# Designing an antibody against a bacterial DUF3247 protein

The target is a bacterial DUF3247 domain-containing protein, possibly represented here by a single domain. Its binding site spans helical surfaces, a neighbouring strand and adjoining loops.

Target sequence: MDNVTAYAALVREMDALRQAPAQALLARVDGPAQVCVLERDDGPLELEIHVRWHDAGRTALRLEGHARGGSTWSHEHLQETLVLPLKDLK

Starting antibody Fv: VH: QVQLQESGPGLVKPSQTLSLTCSFSGFSDSPLDLALGWIRQPSGKGLEWLAHIYWDDLKRYNPSLKSRLTISKDTSKNQVSLKITSVTAADTAVYFCAHVDTFTGTIFYWGQGTLVTVSS VL: DIQMTQSTSSLSASVGDRVTITCRASQSTYGPVNWYQQKPGKAVKLLIYYSSTLHSGVPSRFSGSGSGTDYTLTISSLQQEDFATYFCQQGSPNAVTFGQGTKLEIK

Here is the predicted structure of the unmutated complex.
């Protein structure tokens, strides 16, 4: 799976999670990562998204996303981070 | 306006492959936001999600049925298709095409459904 | 997988009644819980998404609430057209799952 498709999928799922109500995001903080597997003819794509506190003062959340391809010869690991100030949550 | 219309065989014999097609139109969208999928309902029973497919051909399957399911799309025909292999009477249901939100699994639009009966 | 349970399979009510339909998740969903209306011969309709957000065109007598494992759909003053089957649903990363449905019948 090419990096453009993998990165676009990671961003799509992180953007969808960003649109969740504040209560749903806060419930995920420091909880189990959200993991999903997407399929395509050129292999699987695994997405893993964590919700954490961005700062010690707990004024913002941080979404940490990871995308991994299923090819044994392509162990590329894509990452993305979104910072969500609490004042901007739904 | 969004339109989804299912087409199916009506009757399929056990052990055969069930093929379904959904024609879609009326989506005003970014390609990345388009996800279409399939839900089924056996007579008098609940709803069961089967699969959905994104514009970039990424797919998500119900894990309990994954080995028997294939979802595909033909964007030139505005169609999404589902195949279910090795069908049994348990696959008798109304099959719905659906517009599925990418992450939440929220189904904003449903087709009218097409009945498929698996019988000898 | 998260199982969604609607403990009441059918409910009888009269026009004008306040009706509450419940849905319980087997574990905290962390995601949206959605509500759908199904009538014979009609397309299934989304009513509520993200547990409490009213879908466009849905009458304001419908409302949703809940968090964690317990969710409700409320119809504040039941109308003749509201007699239908109602499903809750959640979309976990691994699977989309529905409650069994609650059929709302005329008393």
């Amino acid at each position: 799976m090419d990096n453009v498709t993998a990165y676009a999928a990671l961003v799509r799922e992180m953007d969808a999670l960003r649109q969740a109500p504040a209560q749903a995001l806060l419930a995920r903080v420091d909880g189990p990562a959200q993991v999903c597997v997407l399929e395509r003819d050129d292999g699987p794509l695994e997405l893993e998204i964590h919700v954490r506190w961005h700062d010690a003062g707990r004024t913002a959340l941080r979404l940490e996303g990871h995308a991994r391809g299923g090819s044994t010869w392509s162990h590329e690991h894509l990452q993305e981070t979104l910072v969500l100030p609490l004042k901007d949550l739904k | 306006q969004v339109q989804l219309q299912e087409s199916g065989p009506g009757l399929v014999k056990p052990s055969q492959t069930l093929s379904l097609t959904c024609s879609f139109s009326g989506f005003s969208d970014s390609p990345l936001d388009l996800a279409l999928g399939w839900i089924r309902q056996p007579s008098g029973k609940g709803l069961e999600w089967l699969a959905h497919i994104y514009w970039d051909d990424l797919k998500r399957y119900n894990p309990s049925l994954k080995s028997r399911l294939t979802i595909s799309k033909d964007t030139s025909k505005n169609q999404v298709s589902l195949k279910i292999t090795s069908v049994t009477a348990a696959d008798t249901a109304v099959y719905f095409c659906a517009h599925v939100d990418t992450f939440t699994g929220t189904i904003f639009y449903w087709g009218q459904g097409t009945l498929v009966t698996v019988s000898s | 997988d998260i199982q969604m349970t609607q403990s009441t399979s059918s409910l009888s009510a009269s026009v004008g009644d306040r009706v509450t339909i419940t849905c319980r998740a087997s574990q905290s969903t962390y995601g949206p819980v959605n509500w759908y209306q199904q009538k014979p011969g009609k397309a299934v309709k989304l009513l509520i998404y993200y547990s409490s957000t009213l879908h466009s065109g849905v009458p304001s007598r419908f409302s949703g609430s809940g968090s964690g494992t317990d969710y409700t759909l409320t119809i504040s003053s039941l109308q003749q057209e509201d007699f239908a089957t109602y499903f809750c649903q959640q979309g976990s990363p691994n699977a989309v799952t529905f409650g069994q449905g609650t059929k709302l019948e005329i008393k």

All structures and binding effects described here are computed, not measured. H: and L: mark the antibody's heavy and light chains, each numbered sequentially; unprefixed residues belong to the target.

Initially, CDR-H2 meets Arg12, Glu13 and the stretch from Cys36 to Arg40, CDR-H3 lies around Ala16, and the light chain reaches Pro21, Arg28 and Gln34. Each design modifies the working design, the best so far, and swaps carry forward only where stated.

1. What happens with L:Gly31 to Arg and L:Pro93 to Tyr? The pair is predicted to be harmless, but no help. In CDR-L1, the arginine forms a salt bridge with Glu13, while in CDR-L3 the tyrosine keeps proline's contact with Gln34 but loses Cys36. Gain and loss may cancel.

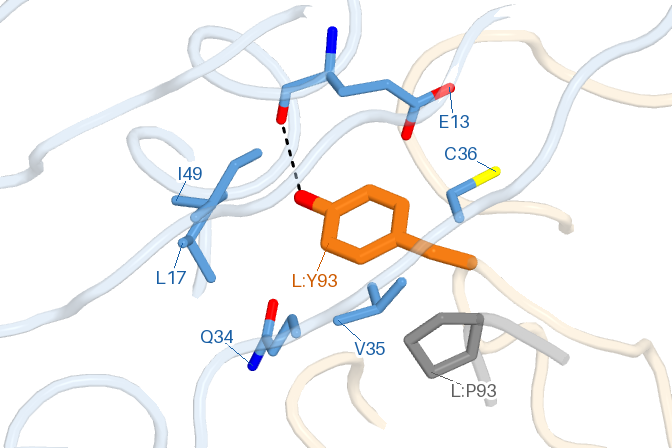
L:Pro93 to Tyr near target Gln34, Val35 and Cys36, with the old side chain gray, the new one orange and target residues blue. Throughout, dashed lines are the polar contacts of just the one model drawn; only those that persist from model to model count as bonds in the text.

2. How do L:Pro32 to Gln and L:Asn94 to Gln fare? The modelled interface improves, and both enter the working design. Previously unengaged, L:32 now hydrogen-bonds to Arg28. L:Gln94 packs against Val35 and bonds to its backbone, where the shorter asparagine only grazed it. L:Tyr50 also gains Ala24. The reach of either amide could explain the benefit.

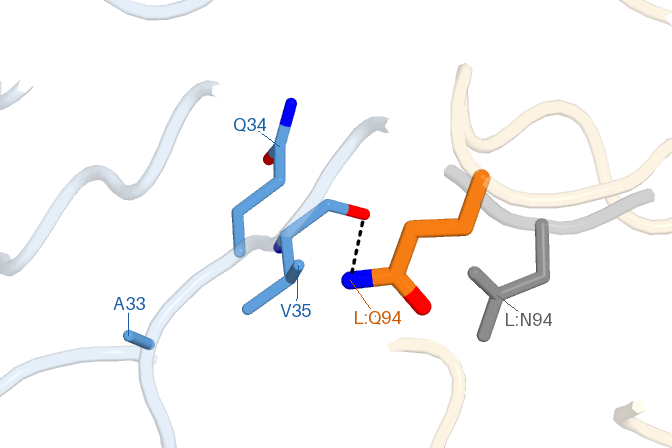
L:Asn94 to Gln beside target Ala33, Gln34 and Val35.

3. What about H:Arg60 to Met with L:Tyr50 to Met? These swaps are predicted to weaken binding greatly. In CDR-H2, methionine preserves arginine's packing against Cys36 and Leu38. In CDR-L2, it merely brushes Ala24, where tyrosine covered Ala20, Pro21 and Ala24. That nonpolar patch may need a broad ring.

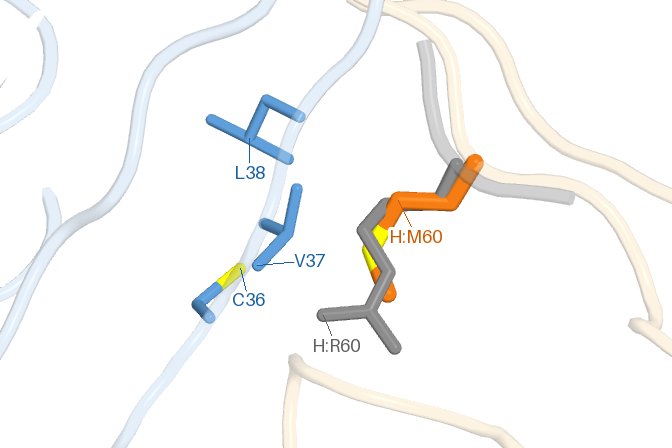
H:Arg60 to Met beside target Cys36, Val37 and Leu38.

4. What follows from H:Asp57 to Arg and L:Pro93 to Ile? The modelled interface deteriorates sharply. Isoleucine adds Val35 to proline's contacts, but CDR-H2 loosens: H:57 leaves Arg40, H:Asp56 loses its backbone hydrogen bond there, and H:Leu58 loses Leu45. Repulsion between the new arginine and Arg40 is a plausible cause.

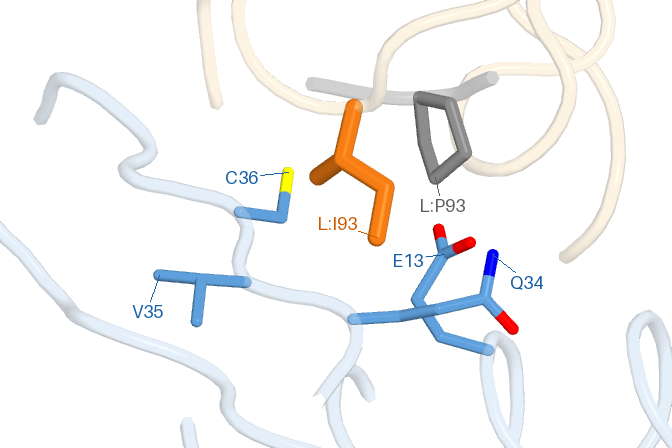
L:Pro93 to Ile with target Gln34, Val35 and Cys36.

5. How does the design respond to L:Tyr30 to Ala and L:Pro93 to Val? The pair is predicted to impair binding. Valine touches Gln34 and Cys36 as proline did, whereas alanine in CDR-L1 keeps Arg28 but gives up Ala27. Losing the ring's surface may be the cost.

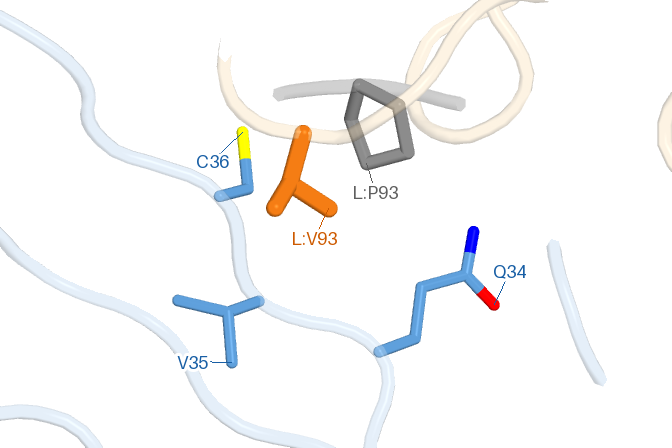
L:Pro93 to Val near target Gln34, Val35 and Cys36, with the old binder overlaid on the new pose.

6. What do H:Arg60 to Leu and L:Tyr30 to Asp do? They are predicted to be very harmful. The old residues rested against Cys36 and Leu38, and Ala27 and Arg28, respectively. The variant cannot be placed reliably on the target, so there are no new contacts to explain the result.

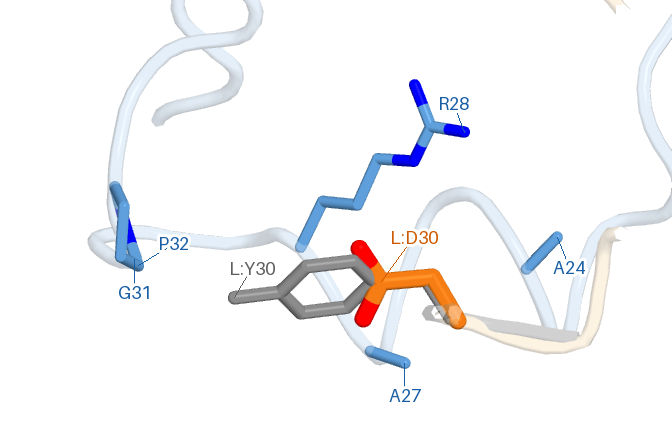
L:Tyr30 to Asp with target Ala27, Arg28 and Pro32.

7. What comes of L:Thr29 to Asn with L:Tyr50 to Met? This design is predicted to diminish binding. L:29 loses a faint touch on Arg28, and methionine retains Pro21 without Ala20 or Ala24. Reduced coverage of that patch again seems the likelier explanation.

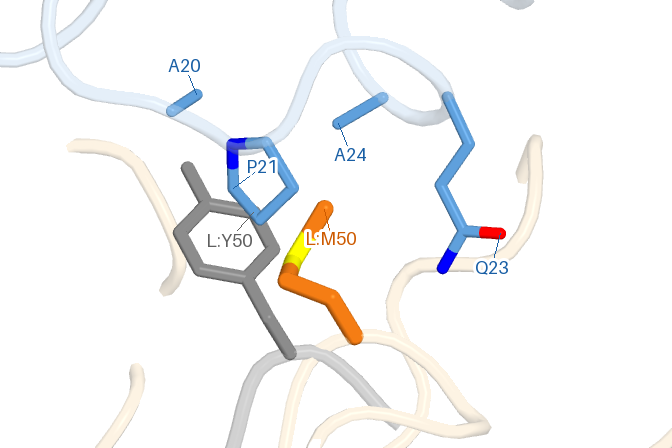
L:Tyr50 to Met with target Ala20, Pro21 and Ala24.

8. How do H:Tyr54 to Lys and H:Phe103 to Tyr affect the complex? They are predicted to impair binding severely. H:Tyr54 had packed against Arg12 and Leu38 and hydrogen-bonded to Glu13, while H:Phe103 in CDR-H3 lay on Ala16. Lysine might repel Arg12, but without a dependable pose this remains a guess.

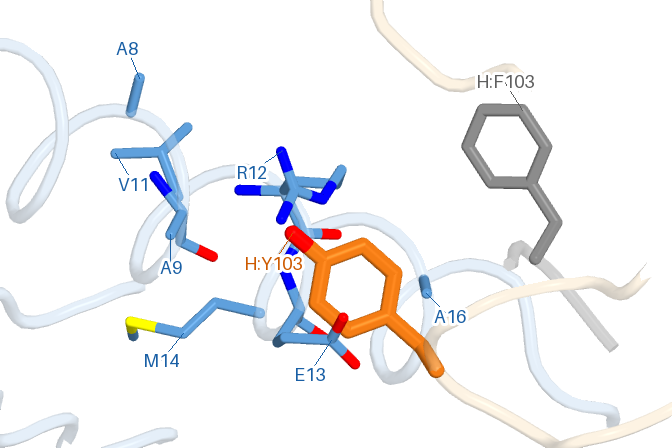
H:Phe103 to Tyr near target Arg12, Glu13 and Ala16, with the variant overlaid on the earlier pose.

9. What about H:Leu32 to Ser and H:Asp33 to Ser? Predicted binding is essentially unchanged. Both CDR-H1 positions originally skim Arg12. H:Ser32 gains a backbone hydrogen bond with it, while H:Ser33 stays marginal. Such a bond may do little more than replace one to water.

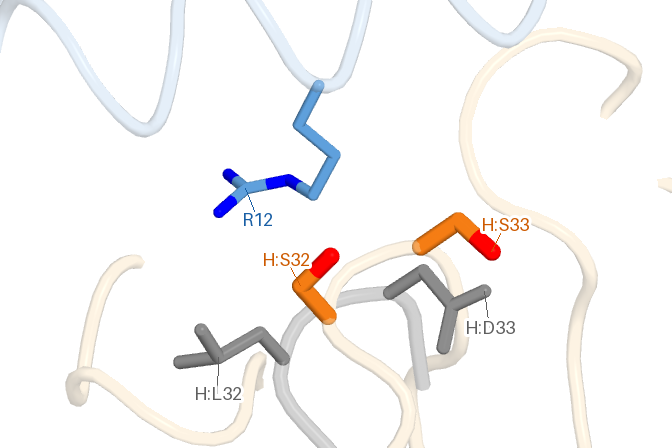
H:Leu32 to Ser and H:Asp33 to Ser beside target Arg12.

10. Where do H:Leu32 to Lys and L:Tyr50 to Lys lead? The modelled interface deteriorates. Neither lysine finds a lasting partner, so both the light touch on Arg12 and the tyrosine's packing disappear. L:Gln32 also loses its bond to Arg28. A charged tip seems poorly suited to the alanine and proline patch.

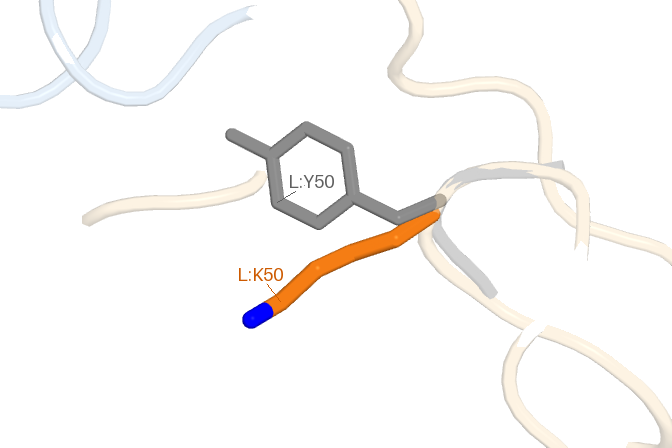
L:Tyr50 to Lys, with the old binder overlaid on the new pose and no target residue near enough to draw.

11. What results from H:Gly105 to Lys and L:Gly31 to Leu? The swaps are predicted to strengthen binding, and both are kept. Neither glycine engaged the target consistently. Now the CDR-H3 lysine forms a salt bridge with Glu13, and the CDR-L1 leucine packs against Gln23 and Ala24. Charge pairing, added burial or both could be responsible.

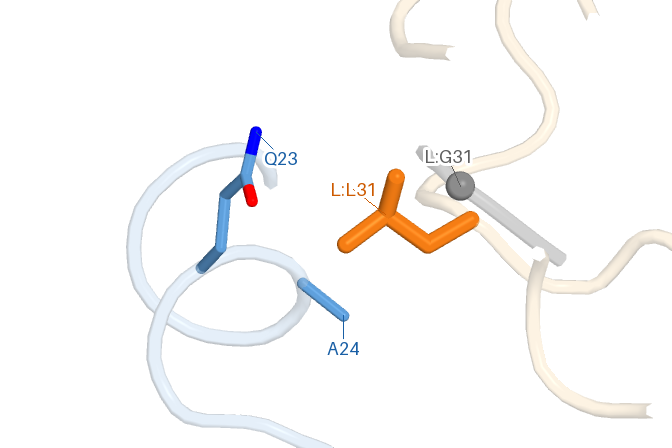
L:Gly31 to Leu beside target Gln23 and Ala24.

12. How do H:Phe103 to Val and L:Pro93 to Tyr fare? They are predicted to boost binding and join the working design. Phenylalanine had by now been touching Asp15, Ala16 and Gln19; valine keeps only Gln19. Tyrosine gives up proline's hold on Gln34 and Cys36. These losses do not explain the gain, but L:Gln94 newly packs against Val37, suggesting a favorable loop shift.

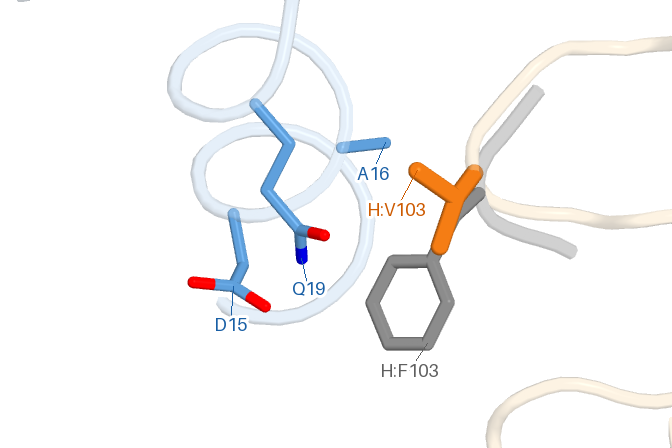
H:Phe103 to Val with target Asp15, Ala16 and Gln19.

13. What happens with H:Pro31 to Thr and H:Leu32 to Ser? The modelled interface holds steady. H:31 has no stable partner before or after, and H:32 still only grazes Arg12. This part of CDR-H1 appears peripheral.

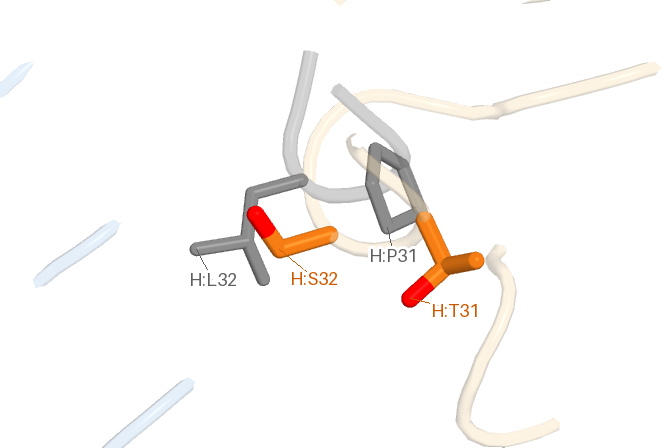
H:Pro31 to Thr and H:Leu32 to Ser, with no target residue near enough to draw.

14. What do L:Tyr30 to Trp and L:Gln32 to Trp bring? Together they are predicted to be harmful. L:Trp30 keeps Ala27 and Arg28, adds Pro32 and hydrogen-bonds to the Ala27 backbone. L:Trp32 trades glutamine's now faint Arg28 contact for Leu17. The richer contacts do not account for the result, though two bulky rings might strain CDR-L1.

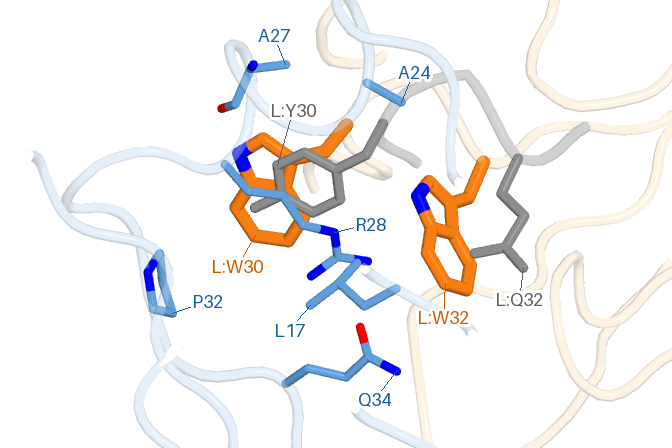
L:Tyr30 to Trp and L:Gln32 to Trp among target Leu17, Ala27, Arg28 and Pro32.

15. How about L:Ser92 to Arg and L:Gln94 to Arg? These CDR-L3 swaps are predicted to weaken binding. L:Arg92 reaches Gln34 but puts positive charge beside Arg28, which serine only brushed. L:Arg94 shifts glutamine's packing and hydrogen bond from Val37 to Val35, now bonding backbone to backbone. Repulsion or the loss of Val37 could be to blame.

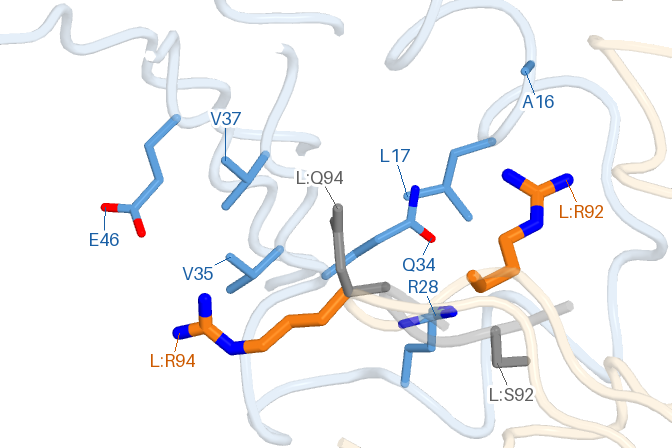
L:Ser92 to Arg and L:Gln94 to Arg with target Arg28, Gln34, Val35 and Val37.

16. What follows from L:Tyr30 to Phe and L:Tyr50 to Asp? The pair is predicted to diminish binding. Phenylalanine preserves the packing against Ala27 and Arg28, but aspartate leaves Ala20 and Ala24 and scarcely reaches Pro21. A short, charged side chain probably cannot replace the ring there.

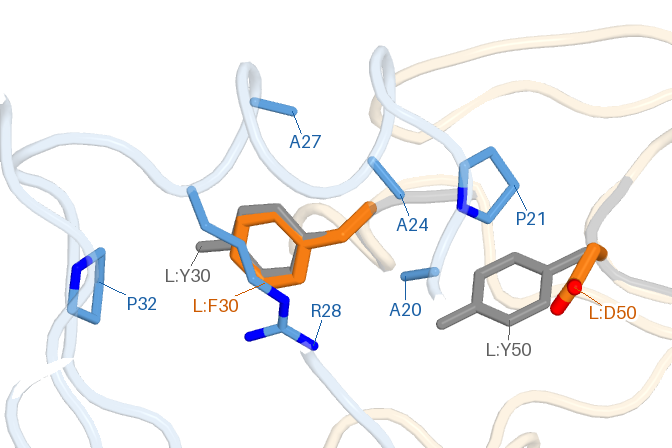
L:Tyr30 to Phe and L:Tyr50 to Asp with target Ala20, Pro21, Ala24, Ala27 and Arg28.

17. What comes of H:Tyr54 to Glu and H:Val103 to Met? Predicted binding stays about level. Glutamate loses Arg12 and Glu13 and only skims Leu38, while the H:Asp56 salt bridge to Arg12 breaks. In possible compensation, H:Trp55 settles against Ala8, Ala9 and Arg12, and methionine exchanges Gln19 for Asp15 and Ala16.

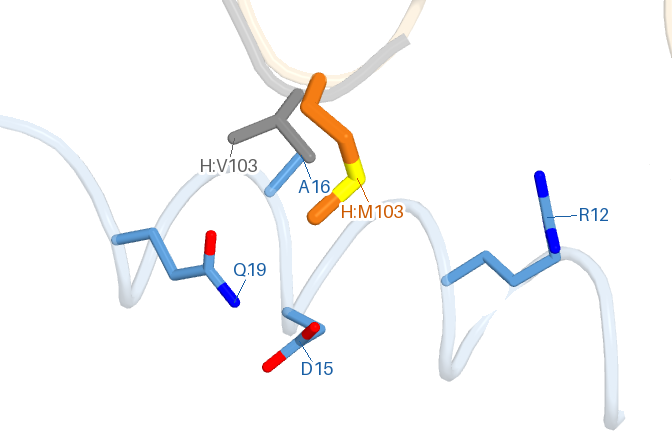
H:Val103 to Met with target Asp15, Ala16 and Gln19.

18. What is the effect of H:Tyr61 to Phe and H:Lys105 to Ile? The swaps are predicted to be harmless, without benefit. Phenylalanine lies against Glu39 as tyrosine did, while isoleucine drops the Glu13 salt bridge. This hints that L:Leu31 mattered more in design 11, although it is never tested alone.

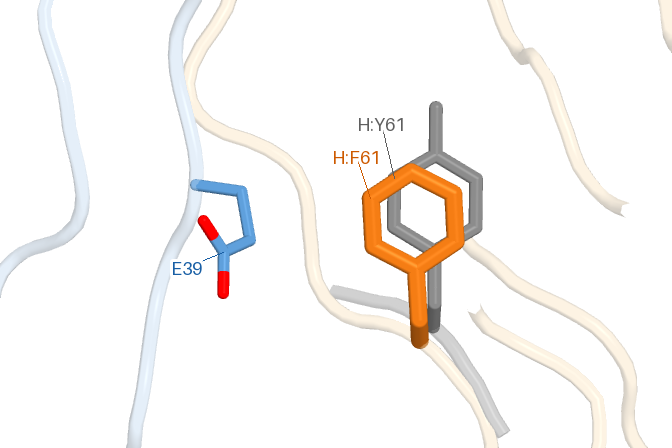
H:Tyr61 to Phe beside target Glu39.

Design 12 is the best overall, with a confidently modelled interface and much stronger predicted binding than the start. It carries H:Phe103 to Val, H:Gly105 to Lys, L:Gly31 to Leu, L:Pro32 to Gln, L:Pro93 to Tyr and L:Asn94 to Gln.

Final sequence: VH: QVQLQESGPGLVKPSQTLSLTCSFSGFSDSPLDLALGWIRQPSGKGLEWLAHIYWDDLKRYNPSLKSRLTISKDTSKNQVSLKITSVTAADTAVYFCAHVDTVTKTIFYWGQGTLVTVSS VL: DIQMTQSTSSLSASVGDRVTITCRASQSTYLQVNWYQQKPGKAVKLLIYYSSTLHSGVPSRFSGSGSGTDYTLTISSLQQEDFATYFCQQGSYQAVTFGQGTKLEIK

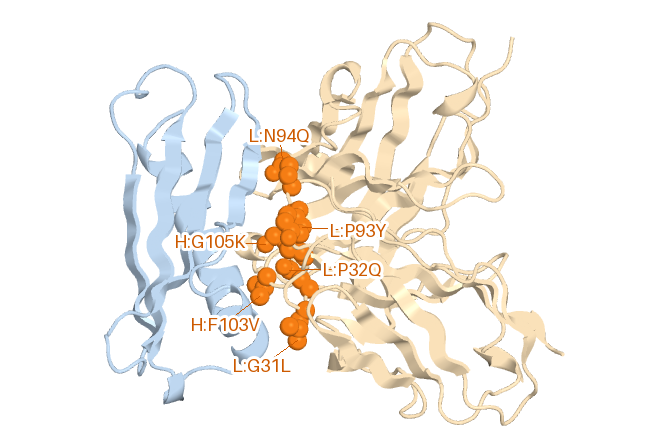
The whole final complex, with the target pale blue, the binder pale orange and side chains that differ from the start as orange spheres.

The predictions favor broad packing over the target's small nonpolar residues: L:Tyr50 on Ala20, Pro21 and Ala24, L:Tyr30 on Ala27 and neighbouring Arg28, and leucine at L:31 by Gln23 and Ala24. Along the strand, they favor glutamine at L:94 bonding to the Val37 backbone. The heavy chain supplies H:Leu58 and H:Arg60 against Leu38, a backbone bond from H:Lys59 to Glu39, and a salt bridge from framework H:Lys66 to Glu39.

There appears to be more freedom at H:31 to H:33, H:103 accepts valine or methionine, and H:105 need not be charged. Even the hold of H:Tyr54 and H:Asp56 on Arg12 seems replaceable by other packing.

The predictions argue against replacing L:Tyr30, L:Tyr50 or H:Arg60, crowding CDR-L1 with tryptophans, and placing positive charge beside Arg28 or Arg40. Because every swap comes paired with another, these preferences for single positions remain inferences.